# Side-chain changes in a minibinder for an archaeal peptidoglycan binding-like protein

The site on this archaeal peptidoglycan binding-like domain-containing protein posed a mixed chemical problem. Its helices presented aliphatic and aromatic side chains, bordered by an acidic loop and a pair of arginines. A binder had to cover nonpolar surface while accommodating charges of both signs.

Target sequence: MLGGLYGFFIGFEEEPFTGEFGDRNLSSGMKGDDVTRLQEILNAAHEEKIGVDGSFGSQTEGAVKAFQEEDGLTVDGIVGKMTSAALQVIEIVETIDDEDTDEDIVQAETAFQKLISDMPFDVEQAIQKIWKRRLGLKIESLTIWWE

Starting minibinder, 94 residues: MTREEARKILEEVREEMVELLKKLVPEKEVKKYAEVMREMIENVMSDKREELRKLLKLMKKYGAKSYIGAAIAFSFYRLVSLLWEIAEREEEER

Predicted structure:
Amino acid sequence: MLGGLYGFFIGFEEEPFTGEFGDRNLSSGMKGDDVTRLQEILNAAHEEKIGVDGSFGSQTEGAVKAFQEEDGLTVDGIVGKMTSAALQVIEIVETIDDEDTDEDIVQAETAFQKLISDMPFDVEQAIQKIWKRRLGLKIESLTIWWE
Amino acid sequence: MTREEARKILEEVREEMVELLKKLVPEKEVKKYAEVMREMIENVMSDKREELRKLLKLMKKYGAKSYIGAAIAFSFYRLVSLLWEIAEREEEER
Repeated sequence: MLGGLYGFFIGFEEEPFTGEFGDRNLSSGMKGDDVTRLQEILNAAHEEKIGVDGSFGSQTEGAVKAFQEEDGLTVDGIVGKMTSAALQVIEIVETIDDEDTDEDIVQAETAFQKLISDMPFDVEQAIQKIWKRRLGLKIESLTIWWE
Repeated sequence: MTREEARKILEEVREEMVELLKKLVPEKEVKKYAEVMREMIENVMSDKREELRKLLKLMKKYGAKSYIGAAIAFSFYRLVSLLWEIAEREEEER
């Protein structure tokens, strides 16, 4: 085994989380590298900084709730699919500059596409009705228009 | 269609998307995204990735943060880029 030996030799405790930010819902009491990432994103989005320690404590929960309230999300302190997608979009906006590569812009497009695909149903339908009326197109999703 | 016709359609769609935003997000976010979308149809970039870069910079400029607003603005960016491409192609064929 290469690297990371200390945790495995102390005993077989719970396996560390190995996924990425957004792969699981995050809430109070959870730990992991994705919690560290969450804390970094929250700090990029807000003036009031929280600790970055990989542990979802009361500071992290408070920052999540503040973000959810500002953004019109359900204010439950839980980072689900909508909250994680919204946080990723906001980080992209706060860090954009003229030196970003085409690859950076493609990653931003991917994040926005995920945000759209996860929108509440009634909002997506409202957008589709506007476009159908104005463009006369069958509007299922923007990606379908490419065919 | 001509670029002028595309711009007229985009202005009409923008007005409807602003009305949708009024139902979904706080008034100060509505105002920010109304300005973002207005600027998106000014000096439209021929390269759609540059127009997306423009959208991101406008969101940062206006401090527009709502995720619902961001999704709506991105949807508008896709339409701007689509109609502008159609208009440019048809003008080149004439």

All structures and changes in binding were computational predictions, and none was checked by experiment. Each variant was compared with the parent sequence, the best design up to that point. Mutations always refer to the binder.

## Variant 1

R53I, K57R and F74N together were predicted to be harmless, and the parent sequence stayed. Binder position 53 lost its hydrogen bond to the target's D100 backbone, and position 57 its salt bridge to target D98. The new asparagine kept target I116 but gave up E109 and F112. The contacts did not explain why these losses were tolerated.

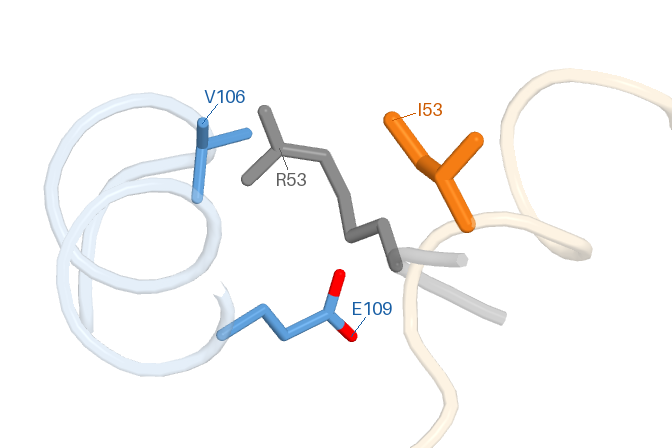
R53I near target V106 and E109, with the old binder laid onto the new pose (old side chain gray, new orange, target blue). The close-ups each come from a single predicted structure, whose polar contacts are dashed; some don't hold up in repeat predictions, and the text doesn't count them.

## Variant 2

I9L, K60D and A70V were expected to reduce affinity and were dropped. Binder K60 had hydrogen-bonded to the target backbone at E94 and I96, whereas aspartate only grazed V93. Binder L9 retained target L135, and V70 settled against target V89 and F112. Replacing a long hydrogen-bond donor with a short acid beside an acidic loop was a plausible cause, though it was not isolated.

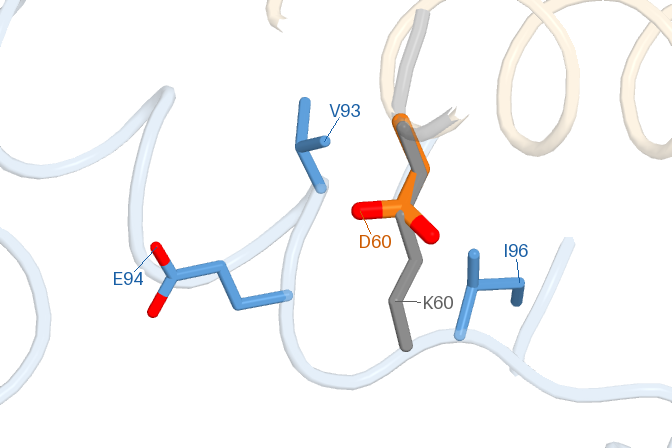
K60D with target V93, E94 and I96.

## Variant 3

The combination of E12Q, Y67R and F76I was predicted to be harmful and was set aside. Binder Y67 had rested against target D71, L73, M82, A86 and L115. Arginine kept the backbone hydrogen bond to D71 but packed only against A86 and L115, suggesting a poorer match to this largely nonpolar patch. The binder also lost E12's salt bridge to target R134 and F76's faint contact with target W131.

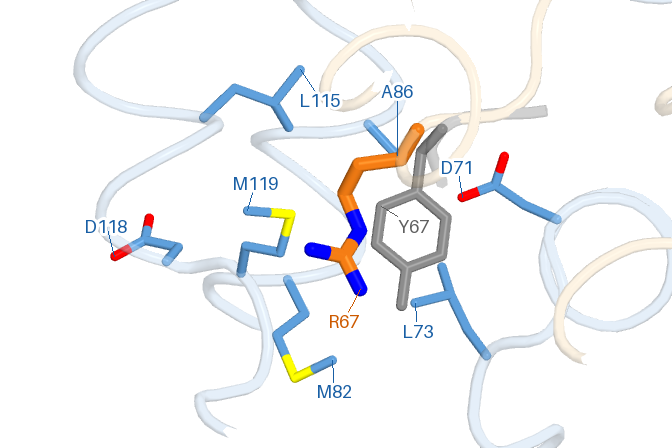
Y67R among target D71, L73, M82, A86 and L115.

## Variant 4

M17F, A71L and S75R left predicted affinity about unchanged and were not retained. Binder S75 had contacted target W131, and arginine additionally reached M119, I127 and W146. Binder F17 added target I130 and W131, while L71 exchanged target L115 for I116. Lost packing on target I96 and I105 may have offset the broader coverage.

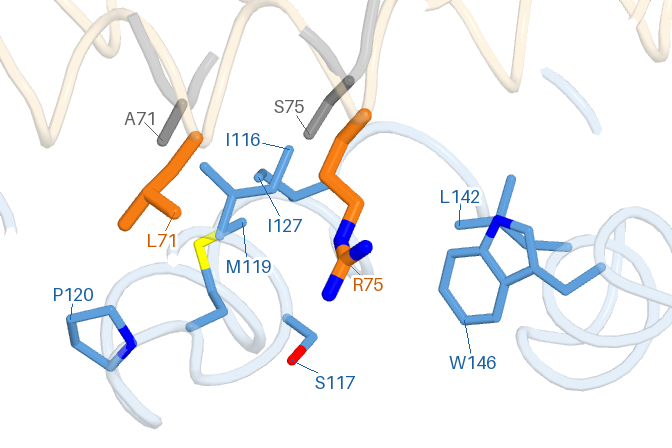
S75R and A71L near target I116, M119, I127 and W146.

## Variant 5

R53N, M59L and F74T were expected to reduce affinity sharply and were discarded. In the parent sequence, these positions had engaged the target's D100 backbone along with V93, I105, E109, F112 and I116. The variant could not be placed reliably on the target, so no specific lost contact could be blamed.

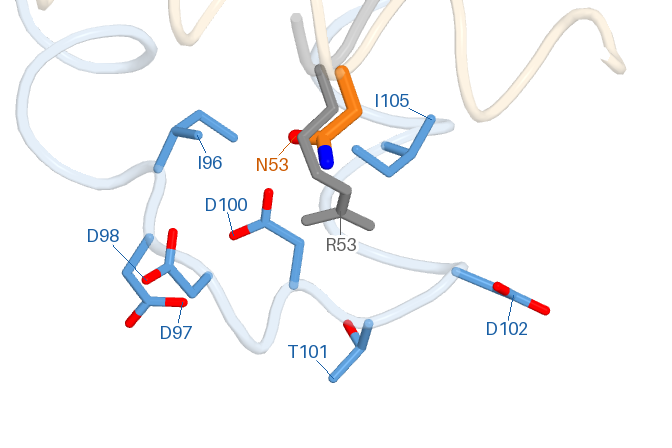
R53N with target I96, D98, D100, D102 and I105.

## Variant 6

Pairing E16N with F74M was predicted to be harmful, so the parent sequence stood. Neutral binder N16 still touched target I130 but lost the salt bridges to R133 and R134. Binder M74 met target W146 instead of E109, F112 and I116. Either the missing charge or the missing ring could have been responsible.

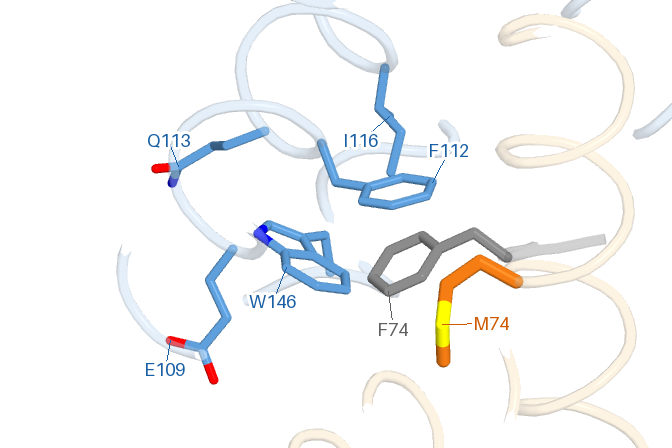
F74M with target E109, F112, I116 and W146.

## Variant 7

E16D, F74Y and S75R were expected to enhance affinity, and this variant became the parent sequence. Binder D16, although shorter than glutamate, preserved the salt bridges to target R133 and R134. Binder Y74 gave up packing on target E109 and F112 but kept I116 and hydrogen-bonded to Q113. Binder position 75 moved from target W131 to M119 and I127 and paired with E124. Since S75R had brought no net gain in variant 4, any benefit from it probably depended on the accompanying mutations.

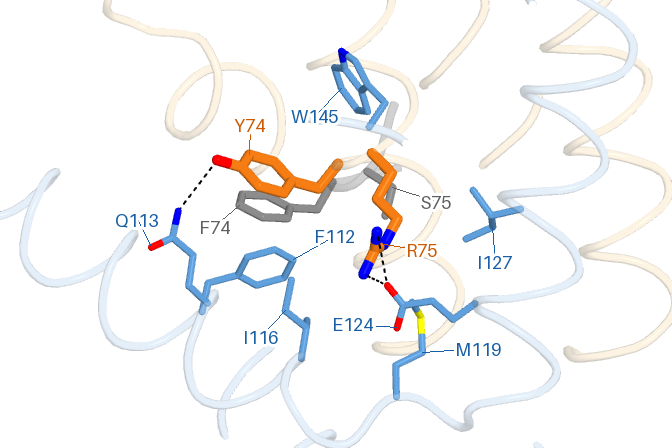
S75R and F74Y near target Q113, I116, M119, E124 and I127.

## Variant 8

I9T, L24P and S66A were predicted to be very harmful and were not kept. Binder I9 and L24 had covered target L135 and V123, and the backbone of binder S66 had hydrogen-bonded to target D71. No dependable bound arrangement emerged for the variant. Proline lacks a backbone amide hydrogen and may have disturbed the binder's first helix, but this remained conjecture.

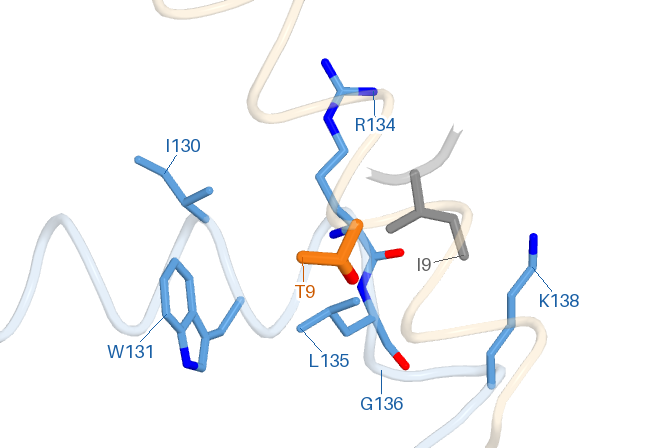
I9T near target W131, R134 and L135, with the variant laid onto the earlier design's pose.

## Variant 9

L52F, K57N and the reversion Y74F were predicted to be helpful and were carried forward. Binder F52 added target A108 to the E109 and F112 contacts that leucine had made. Binder F74 surrendered the hydrogen bond to target Q113 but lay across E109, F112, Q113 and I116. Aromatic coverage of this target helix seemed to outweigh the loss of the salt bridge between binder K57 and target D98.

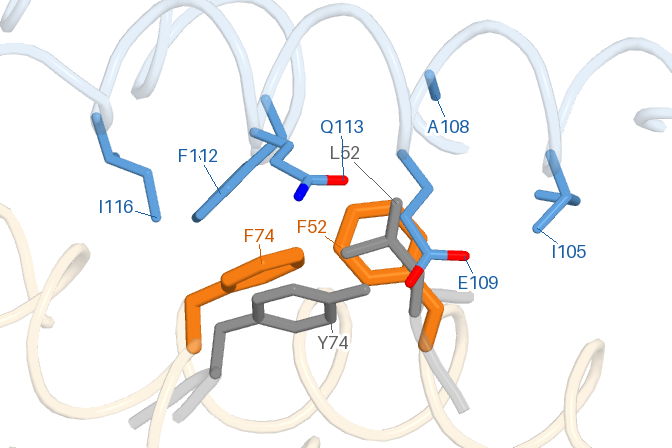
L52F and Y74F beside target A108, E109, F112, Q113 and I116.

## Variant 10

With I72F, F74R and L79F, affinity was expected to fall steeply, and all three were rejected. The binder shifted on the target, and its position 74 left the target's F112 region for D71 and A86. Neither new phenylalanine found a steady partner, whereas binder L79 had covered target W131 and L135. Added bulk, or a charge in a largely nonpolar interface, may have dislodged the binder's fourth helix.

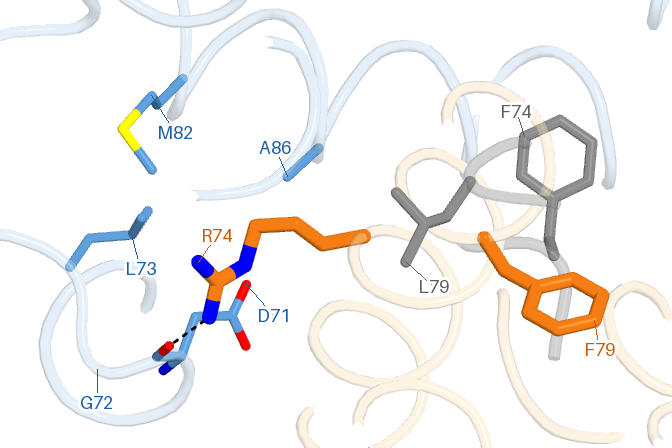
F74R and L79F with target D71, M82 and A86, with the old binder laid onto the new pose.

## Variant 11

N57K and R75W were expected to enhance affinity, and both entered the parent sequence. Binder K57 regained its salt bridge to target D98. At binder position 75, tryptophan lost the pairing with target E124 but kept W131 and added I116 and L142. The broad indole plausibly suited this hydrophobic cluster, although its contribution could not be separated from the lysine's.

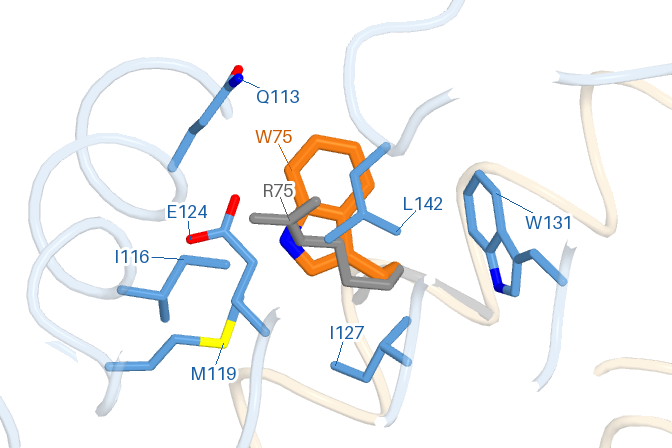
R75W among target I116, E124, W131 and L142.

## Variant 12

E50K, K65H and Y67H were predicted to be harmful and were left out. E50K removed a like-charge approach to target D102. However, binder H65 kept only target I90, losing the salt bridge to E70 and the hydrogen bond to the A45 backbone. Binder H67 hydrogen-bonded to target D71 in place of the L115 and D118 backbones and no longer reached I116 or M119. These losses apparently outweighed any electrostatic relief.

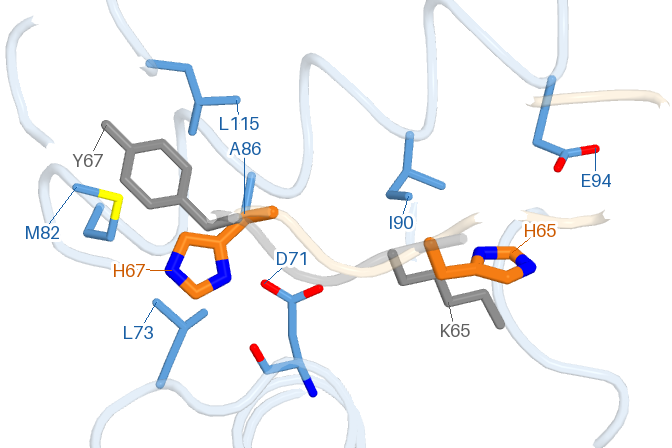
Y67H and K65H near target D71, M82, A86, I90 and L115.

## Variant 13

Together, K48D, K65I and L82M were predicted to be harmless but offered no clear gain, leaving the parent sequence in place. Binder position 48 had no steady contact either way, and position 82 switched from target W146 to W145. Binder I65 traded lysine's polar bonds for packing against target F67, E70 and I90, suggesting that those bonds were replaceable.

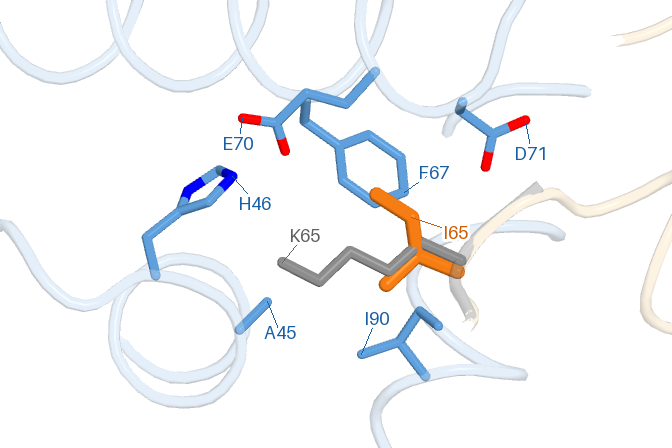
K65I with target A45, F67, E70 and I90.

## Variant 14

M17F, R49K and R78W had little expected effect on affinity and were not adopted. Binder K49 reproduced arginine's salt bridge to target D102 and its packing on V106. Binder position 78 lost its polar bonds to target E109 and Q113 and moved from W146 to W131. Firmer contact between binder F17 and target I127 and I130 may have compensated.

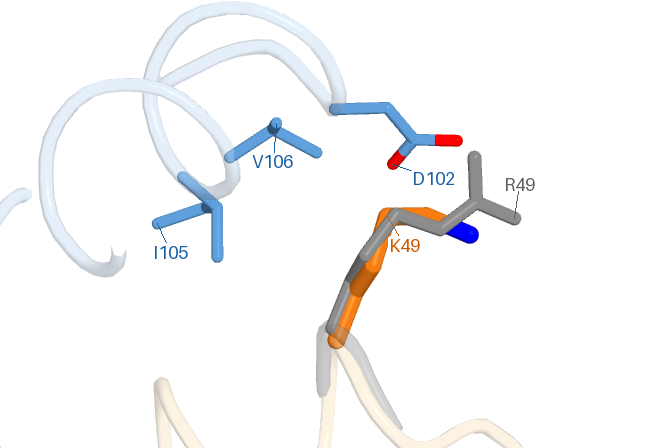
R49K beside target D102, I105 and V106.

## Variant 15

K48S, R49K and F52A were predicted to be strongly harmful and were discarded. Binder A52 still met target E109 and F112 but lost A108, while binder S48 only brushed target E109. The salt bridges from binder positions 49 and 57 to target D102 and D98 disappeared. Because R49K and another mutation at position 48 had been tolerated earlier, removal of the ring was the likeliest cause.

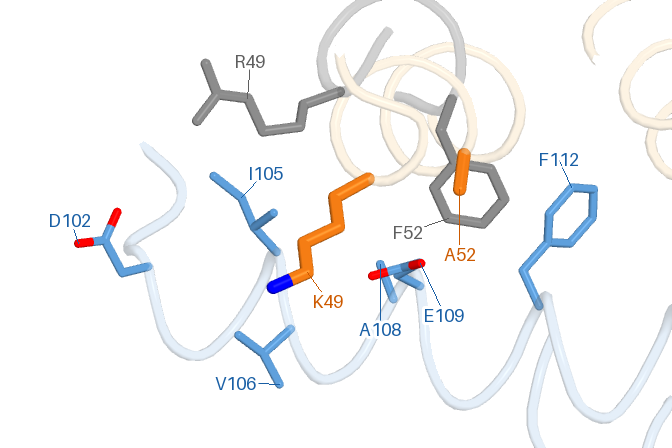
F52A and R49K with target D102, I105, A108, E109 and F112.

## The resulting design

Variant 11 was the best overall and was predicted to bind far better than the start. Its net mutations were E16D, L52F and S75W.

Final sequence: MTREEARKILEEVREDMVELLKKLVPEKEVKKYAEVMREMIENVMSDKREEFRKLLKLMKKYGAKSYIGAAIAFWFYRLVSLLWEIAEREEEER

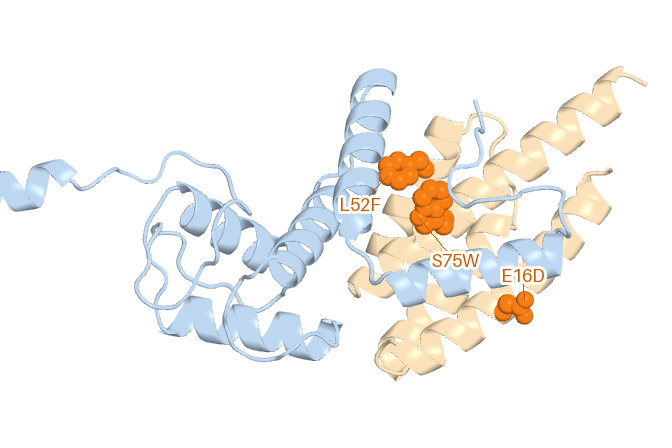
The final complex, with the target pale blue, the binder pale orange and side chains that differ from the start as orange spheres.

## What the target wants from a binder

The predictions favored an aromatic center: binder F52 and F74 against the target helix bearing F112, binder W75 among target I116, W131 and L142, and binder Y67 between the target's M82 and L115 helices. Aliphatic binder residues such as L56, M59 and L79 extended this coverage. At the rim, the predictions favored complementary charge, with an acid at binder position 16 facing target R133 and R134, and bases at binder positions 49 and 57 facing target D102 and D98. Binder R53 and K60 supplied hydrogen bonds to the target backbone.

These preferences were inferred from grouped mutations, and some were flexible, since variant 1 tolerated changes at binder positions 53, 57 and 74. The predictions disfavored combinations that neutralized binder position 16, shrank 52, made 60 acidic, replaced Y67 with arginine or histidine, put threonine, methionine or arginine at 74, or introduced proline into the first helix.